User: The target is a DUF1893 domain-containing protein from Candidatus Bathyarchaeota archaeon.

Target sequence: MKDLKLAEQRLKEKNFNLLIVKDGETIFATKSQGIRGLLQAIEKIGKQLRGSSVADRIVGRAAALLCAYFKASSVFAVTLSEEGEKMLKENEISYRFENRVPNILNYKRTDICPFEKHVMKLTKPEEAYEKLKSFIDSQN

Starting nanobody binder, numbered sequentially: QVQLVESGGGLVQVGGSLRLSCVVSGSDFALYMVGWYRQAPGKRREMVADILFDGDTLYAGSVKGRFTISRDNAKKTSYLQMNNVKPEDTGVYYCRLVDRGTYWGQGTQVTVSS

Advisor: All structures and binding effects discussed here are predicted by computation, not measured.

User: Binder T57 in CDR2 hydrogen-bonds to target K14, and V98 in CDR3 packs against target I27. What do T57->E and V98->Y do together?

Advisor: They are predicted to impair binding severely, leaving no reliable pose. Tyrosine may be too bulky for valine's place beside I27, though either mutation could be responsible. The starting design remains the running best.

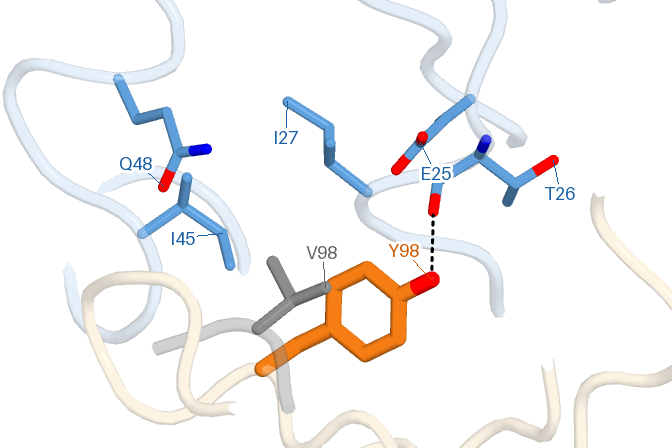
V98->Y near target I27 and I45, with the old side chain gray, the new one orange and target residues blue. Here and below, any dashes link polar atoms that lie close in one sampled model; the text follows the consensus of the predictions, so the two can differ.

User: What about M33->P, L52->F and D56->N? M33 in CDR1 touches target T26 and I27. In CDR2, L52 touches target F16 and A29, while D56 meets F16 and forms a salt bridge with target K31.

Advisor: The modelled interaction gets much weaker, and no convincing complex emerges. Proline restricts the backbone, phenylalanine adds bulk and asparagine removes the charge that pairs with K31, so there are several possible causes.

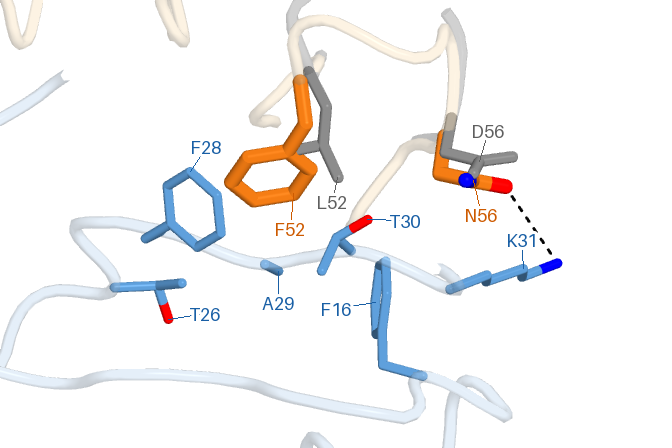
L52->F and D56->N beside target F16, A29 and K31.

User: R100 in CDR3 hydrogen-bonds to the backbone of target E43 and rests on target I45. How does R100->G fare?

Advisor: It underperforms badly in silico, with no dependable pose. Arginine offers a long aliphatic stem for packing and a tip that donates hydrogen bonds. Glycine probably forfeits both contacts and may loosen the loop.

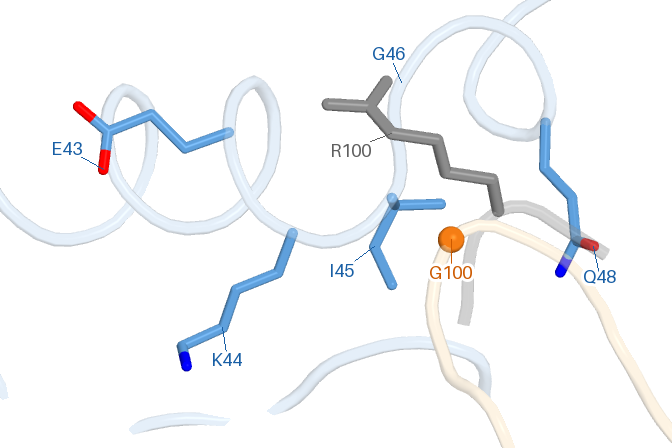
R100->G beside target E43 and I45.

User: Also in CDR3, D99 makes a backbone hydrogen bond to target Q48, which G101 only grazes. What follows from D99->E with G101->I?

Advisor: This variant is predicted to bind more tightly and becomes the running best. E99 keeps the backbone bond and I101 still only grazes Q48, so the contacts don't explain the gain. Replacing glycine might steady the loop, but neither mutation is tested alone.

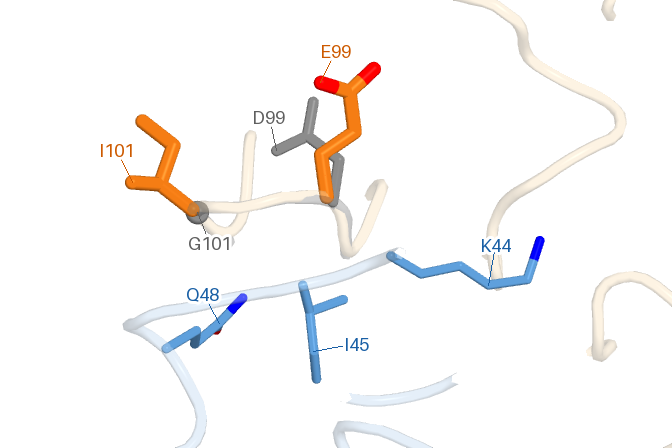
D99->E and G101->I near target I45 and Q48.

User: With E99 now holding that backbone bond to target Q48, what does E99->P do?

Advisor: Predicted binding falls sharply, and the binder has no trustworthy placement. Proline lacks an amide hydrogen and limits backbone angles, which likely disturbs the bond or the loop shape supporting it.

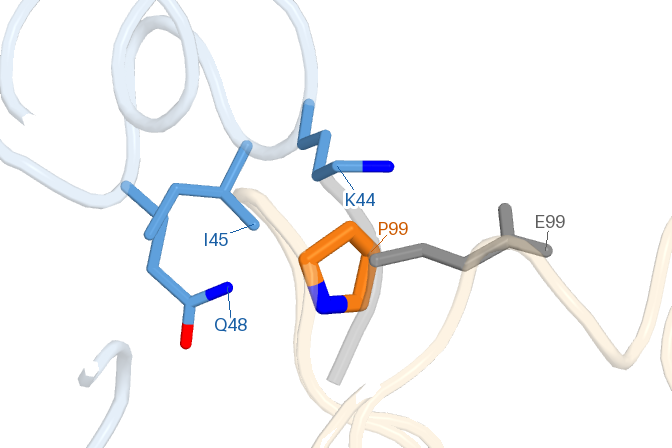
E99->P, laid onto the earlier design's pose, near target I45 and Q48.

User: L58 in CDR2 packs against target F16 and T26, and R100 still meets target E43 and I45. What about L58->N with R100->E?

Advisor: The pair is predicted to impair binding greatly and yields no credible pose. Asparagine puts a polar group on a hydrophobic contact, while glutamate cannot donate arginine's hydrogen bond and may be repelled by E43. Either could suffice.

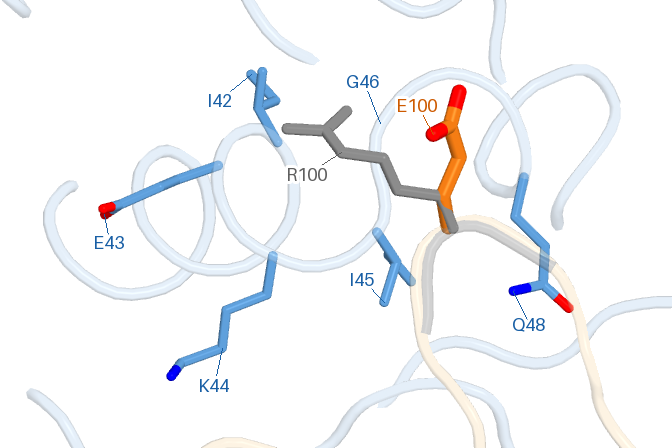
R100->E, laid onto the earlier design's pose, beside target E43 and I45.

User: And L58->Q alone, at that same contact with target F16 and T26?

Advisor: The modelled interaction becomes far weaker, with no settled binding position. This isolates position 58 and suggests that the aromatic ring of F16 needs a nonpolar partner there, which an amide cannot provide.

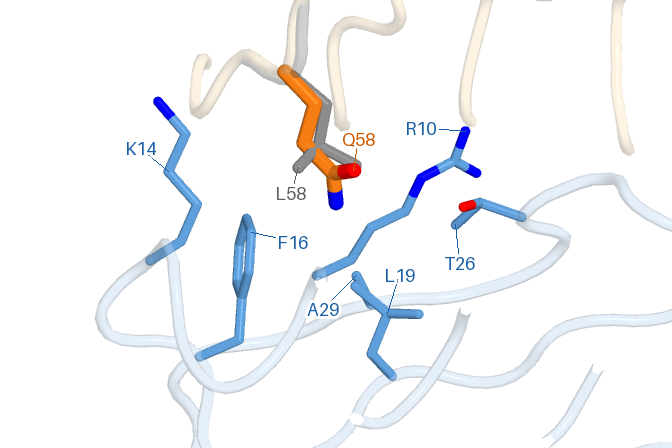
L58->Q, laid onto the earlier design's pose, near target F16 and T26.

User: M33 lies against target T26 and I27. How does M33->L compare?

Advisor: Predicted binding is essentially unchanged, so the running best keeps methionine. Leucine touches the same residues, suggesting that either medium-sized hydrophobic side chain can cover this part of the target's strand.

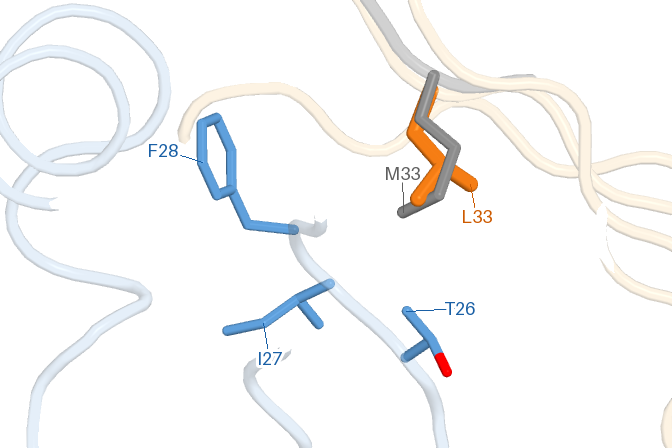
M33->L against target T26, I27 and F28.

User: Consider D28->N, F53->S and E99->S. D28 in CDR1 has no steady target contact, F53 in CDR2 packs on target F28 and K44, and E99 bonds to target Q48 through its backbone.

Advisor: The variant outperforms the running best in silico, and all three mutations carry forward. N28 stays away from the target, S53 only brushes K44, and S99 retains the backbone bond. Binder R100 also loses its packing on target I45. The contacts don't account for the gain, but neither the ring at 53 nor an acid at 99 appears essential.

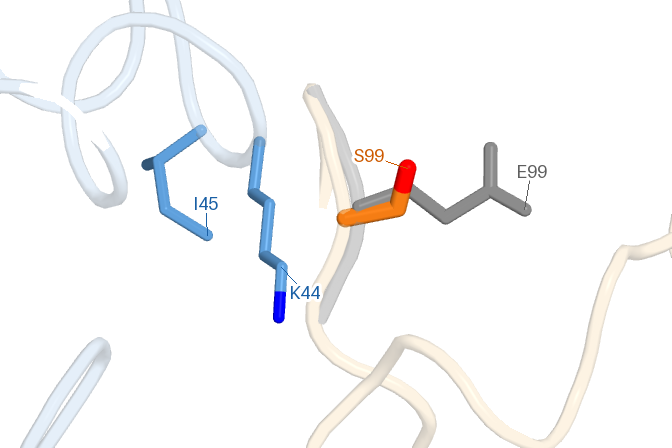
E99->S near target K44 and I45.

User: What happens with D56->Y, S99->I and I101->Y? D56 touches target F16 and pairs with target K31, S99 has the backbone bond to target Q48, and I101 skims Q48.

Advisor: This variant is predicted to bind far more weakly, without a reliable pose. Tyrosine at 56 cannot form the salt bridge, and larger side chains could crowd CDR3, but their effects cannot be separated.

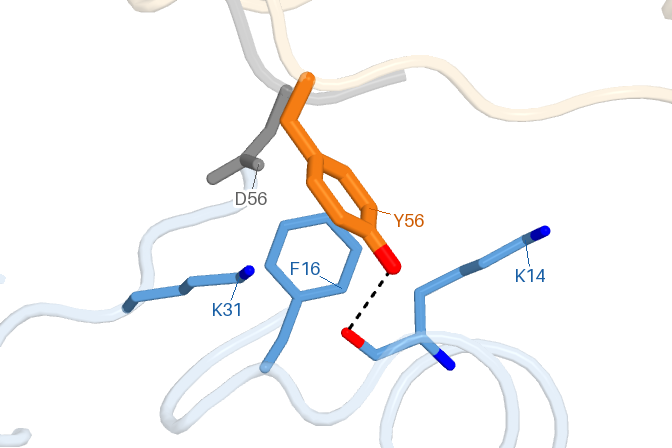
D56->Y near target K14, F16 and K31.

User: L31 in CDR1 makes a backbone hydrogen bond to target K44, and T102 in CDR3 hydrogen-bonds to target Q48. What of L31->S with T102->P?

Advisor: Together they underperform by a wide margin in silico. S31 preserves the backbone bond, but P102 merely packs against Q48, and binder D56 loses its packing on target K31. The missing threonine hydrogen bond is a plausible cause, though the serine may contribute.

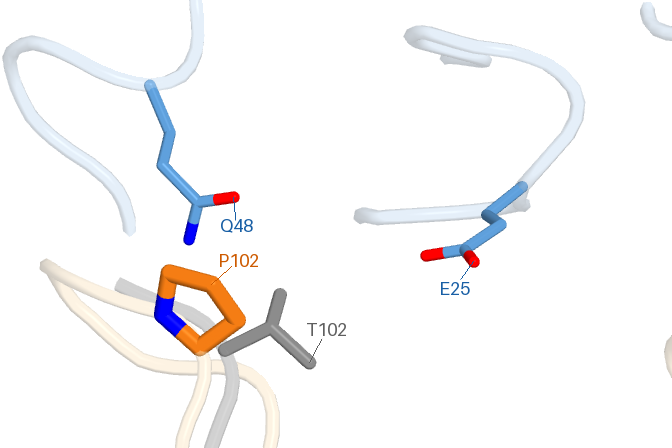
T102->P near target E25 and Q48.

User: L52 rests on target F16 and A29, T57 now barely reaches target K14, and R100 bonds to the backbone of target E43. How do L52->W, T57->D and R100->Y fare?

Advisor: The modelled interaction weakens drastically, and no convincing pose remains. Tryptophan may overfill the space near A29, and tyrosine probably cannot mimic arginine's flexible reach. The aspartate's role is unclear.

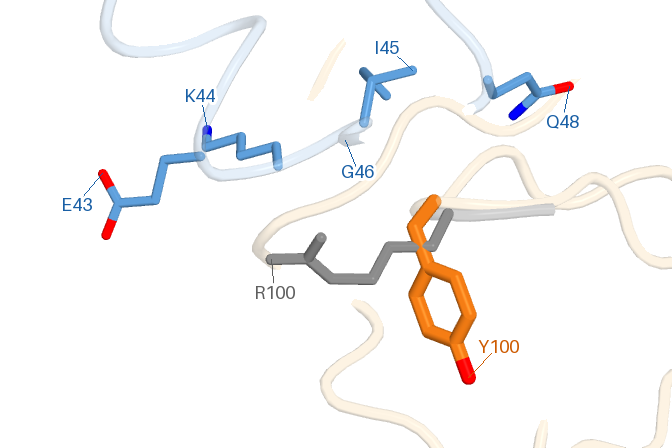
R100->Y, laid onto the earlier design's pose, beside target E43 and I45.

User: What about L31->H, L52->E and D56->S? These replace the residues bonding to target K44, packing on target F16 and A29, and pairing with target K31, respectively.

Advisor: They are predicted to impair binding heavily, leaving the complex's arrangement uncertain. Glutamate would bring a charge onto a nonpolar patch, and serine gives up the salt bridge. Both are plausible costs, and histidine cannot be ruled out.

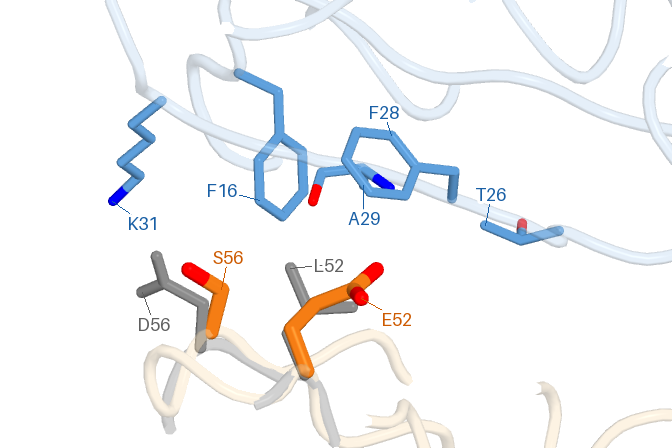
L52->E and D56->S, laid onto the earlier design's pose, near target F16, A29 and K31.

User: L58 packs on target F16 and T26, its neighbour Y59 just reaches target E13, and I101 grazes target Q48. What do L58->W, Y59->R and I101->S give?

Advisor: Binding is predicted to be much weaker. W58 packs on F16 and target R10 but leaves T26, R59 finds no steady partner, and S101 still grazes Q48. Binder L31 loses its bond to target K44, and binder D56 its packing on target K31. The large indole may shift the binder, although it is not tested alone.

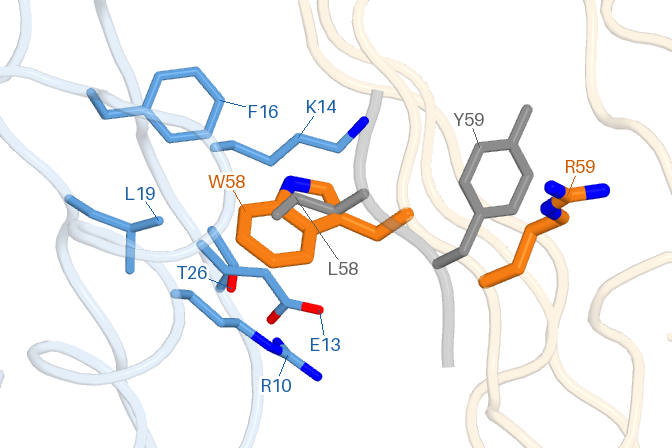
L58->W and Y59->R near target R10, E13, F16 and T26.

User: Y32 in CDR1 lightly touches target K44. What does Y32->R do?

Advisor: It performs about the same in silico and is not kept. R32 hydrogen-bonds to the K44 backbone and binder M33 gains packing on target F28. However, binder L31 loses its bond to K44, and binder R44 comes near the like-charged target K2. The gains and losses may cancel.

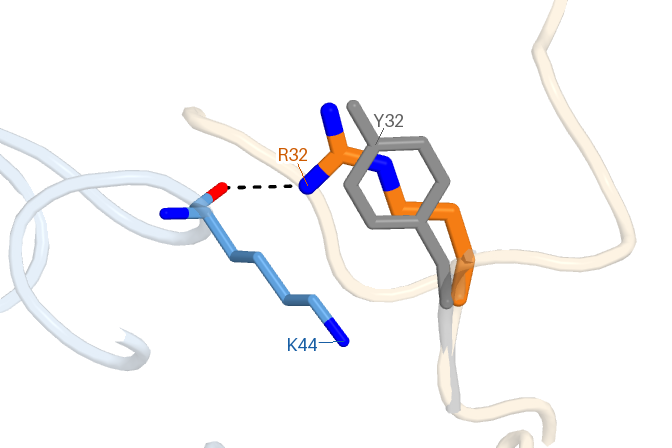
Y32->R beside target K44.

User: S53 brushes target K44, S99 has its backbone bond to target Q48, and I101 skims Q48. How about S53->F, S99->D and I101->S?

Advisor: The variant is predicted to bind more weakly, so the running best stands. F53 again packs on target F28 and K44, binder R100 regains target I45, and the Q48 contacts are unchanged. The contacts don't explain the decline, and extra packing evidently does not guarantee a better prediction.

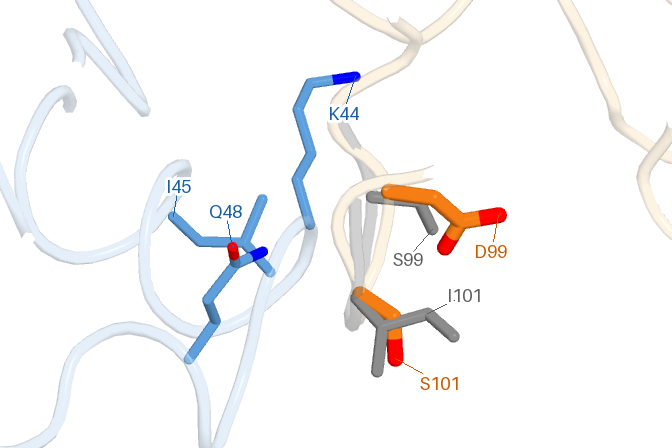
S99->D and I101->S near target I45 and Q48.

User: L52 sits against target F16 and A29. What is the effect of L52->T alone?

Advisor: It is predicted to improve binding and joins the running best. T52 keeps A29 but releases F16, while binder S53 gains a hydrogen bond to target K44 and binder R100 packs on target I45 again. The smaller side chain may let the binder settle more closely, consistent with the poor showing of variants carrying phenylalanine, tryptophan or glutamate here.

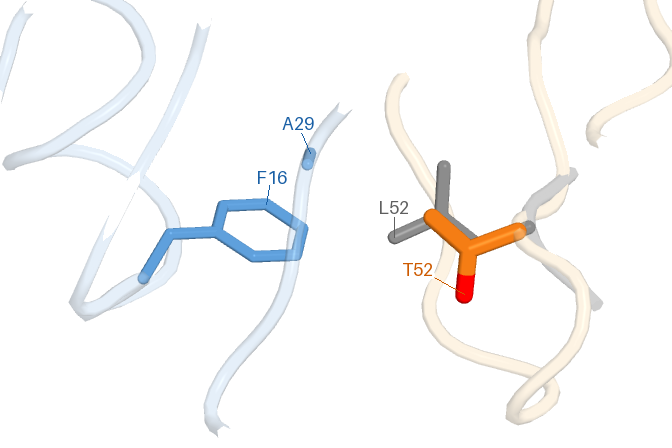
L52->T beside target F16 and A29.

User: Y59 now has no steady contact with the target. What does Y59->I do?

Advisor: The modelled interaction is about as strong as before, and tyrosine stays. Isoleucine makes no steady contact either, so this position probably contributes little directly.

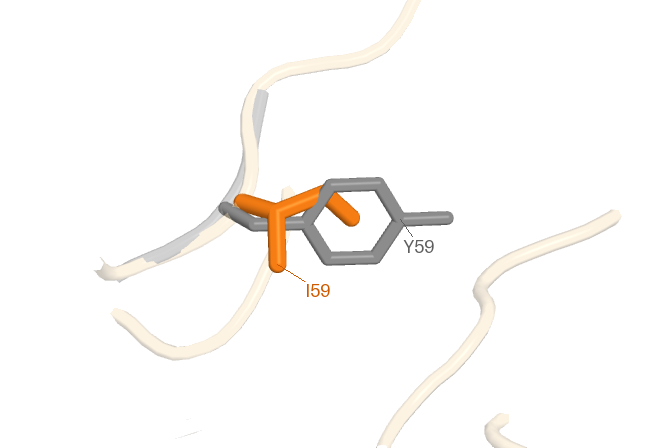
Y59->I, with no target residue close enough to be drawn.

User: Which design is best overall?

Advisor: The one carrying D28->N, L52->T, F53->S, D99->S and G101->I. It is predicted to bind far more tightly than the start, with a confidently modelled interface.

Its sequence: QVQLVESGGGLVQVGGSLRLSCVVSGSNFALYMVGWYRQAPGKRREMVADITSDGDTLYAGSVKGRFTISRDNAKKTSYLQMNNVKPEDTGVYYCRLVSRITYWGQGTQVTVSS

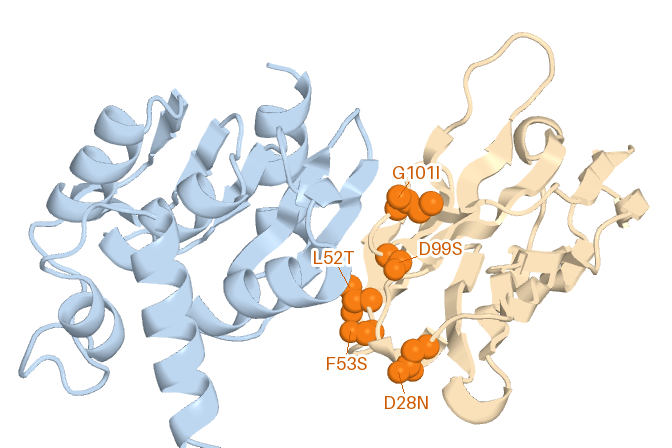
The whole final complex, with the target pale blue, the binder pale orange and side chains that differ from the start as orange spheres.

User: What does this target want from a binder?

Advisor: The predictions favor moderately sized nonpolar side chains over the target's F16 and its strand around I27. Binder L58 covers target R10, K14, F16 and T26, methionine or leucine at 33 covers T26 and I27, and V98 meets I27. A compact threonine suits position 52, against target A29.

Around target E43 to Q48, they favor hydrogen bonding. Binder R100 reaches the E43 backbone and packs on I45, S53 and the L31 backbone engage K44, and T102 and the backbone at 99 hold Q48. The best model also pairs binder D56 with target K31, binder R96 with target E25 and binder K64 with target E13, though none of these salt bridges is tested in isolation.

The clearest things to avoid are glycine at 100, proline at 99 and a polar amide at 58. Aromatic bulk at 52, 58 or 98, proline at 33 or 102 and loss of the acid at 56 also look unfavorable in the predictions, but that evidence comes only from combined mutations.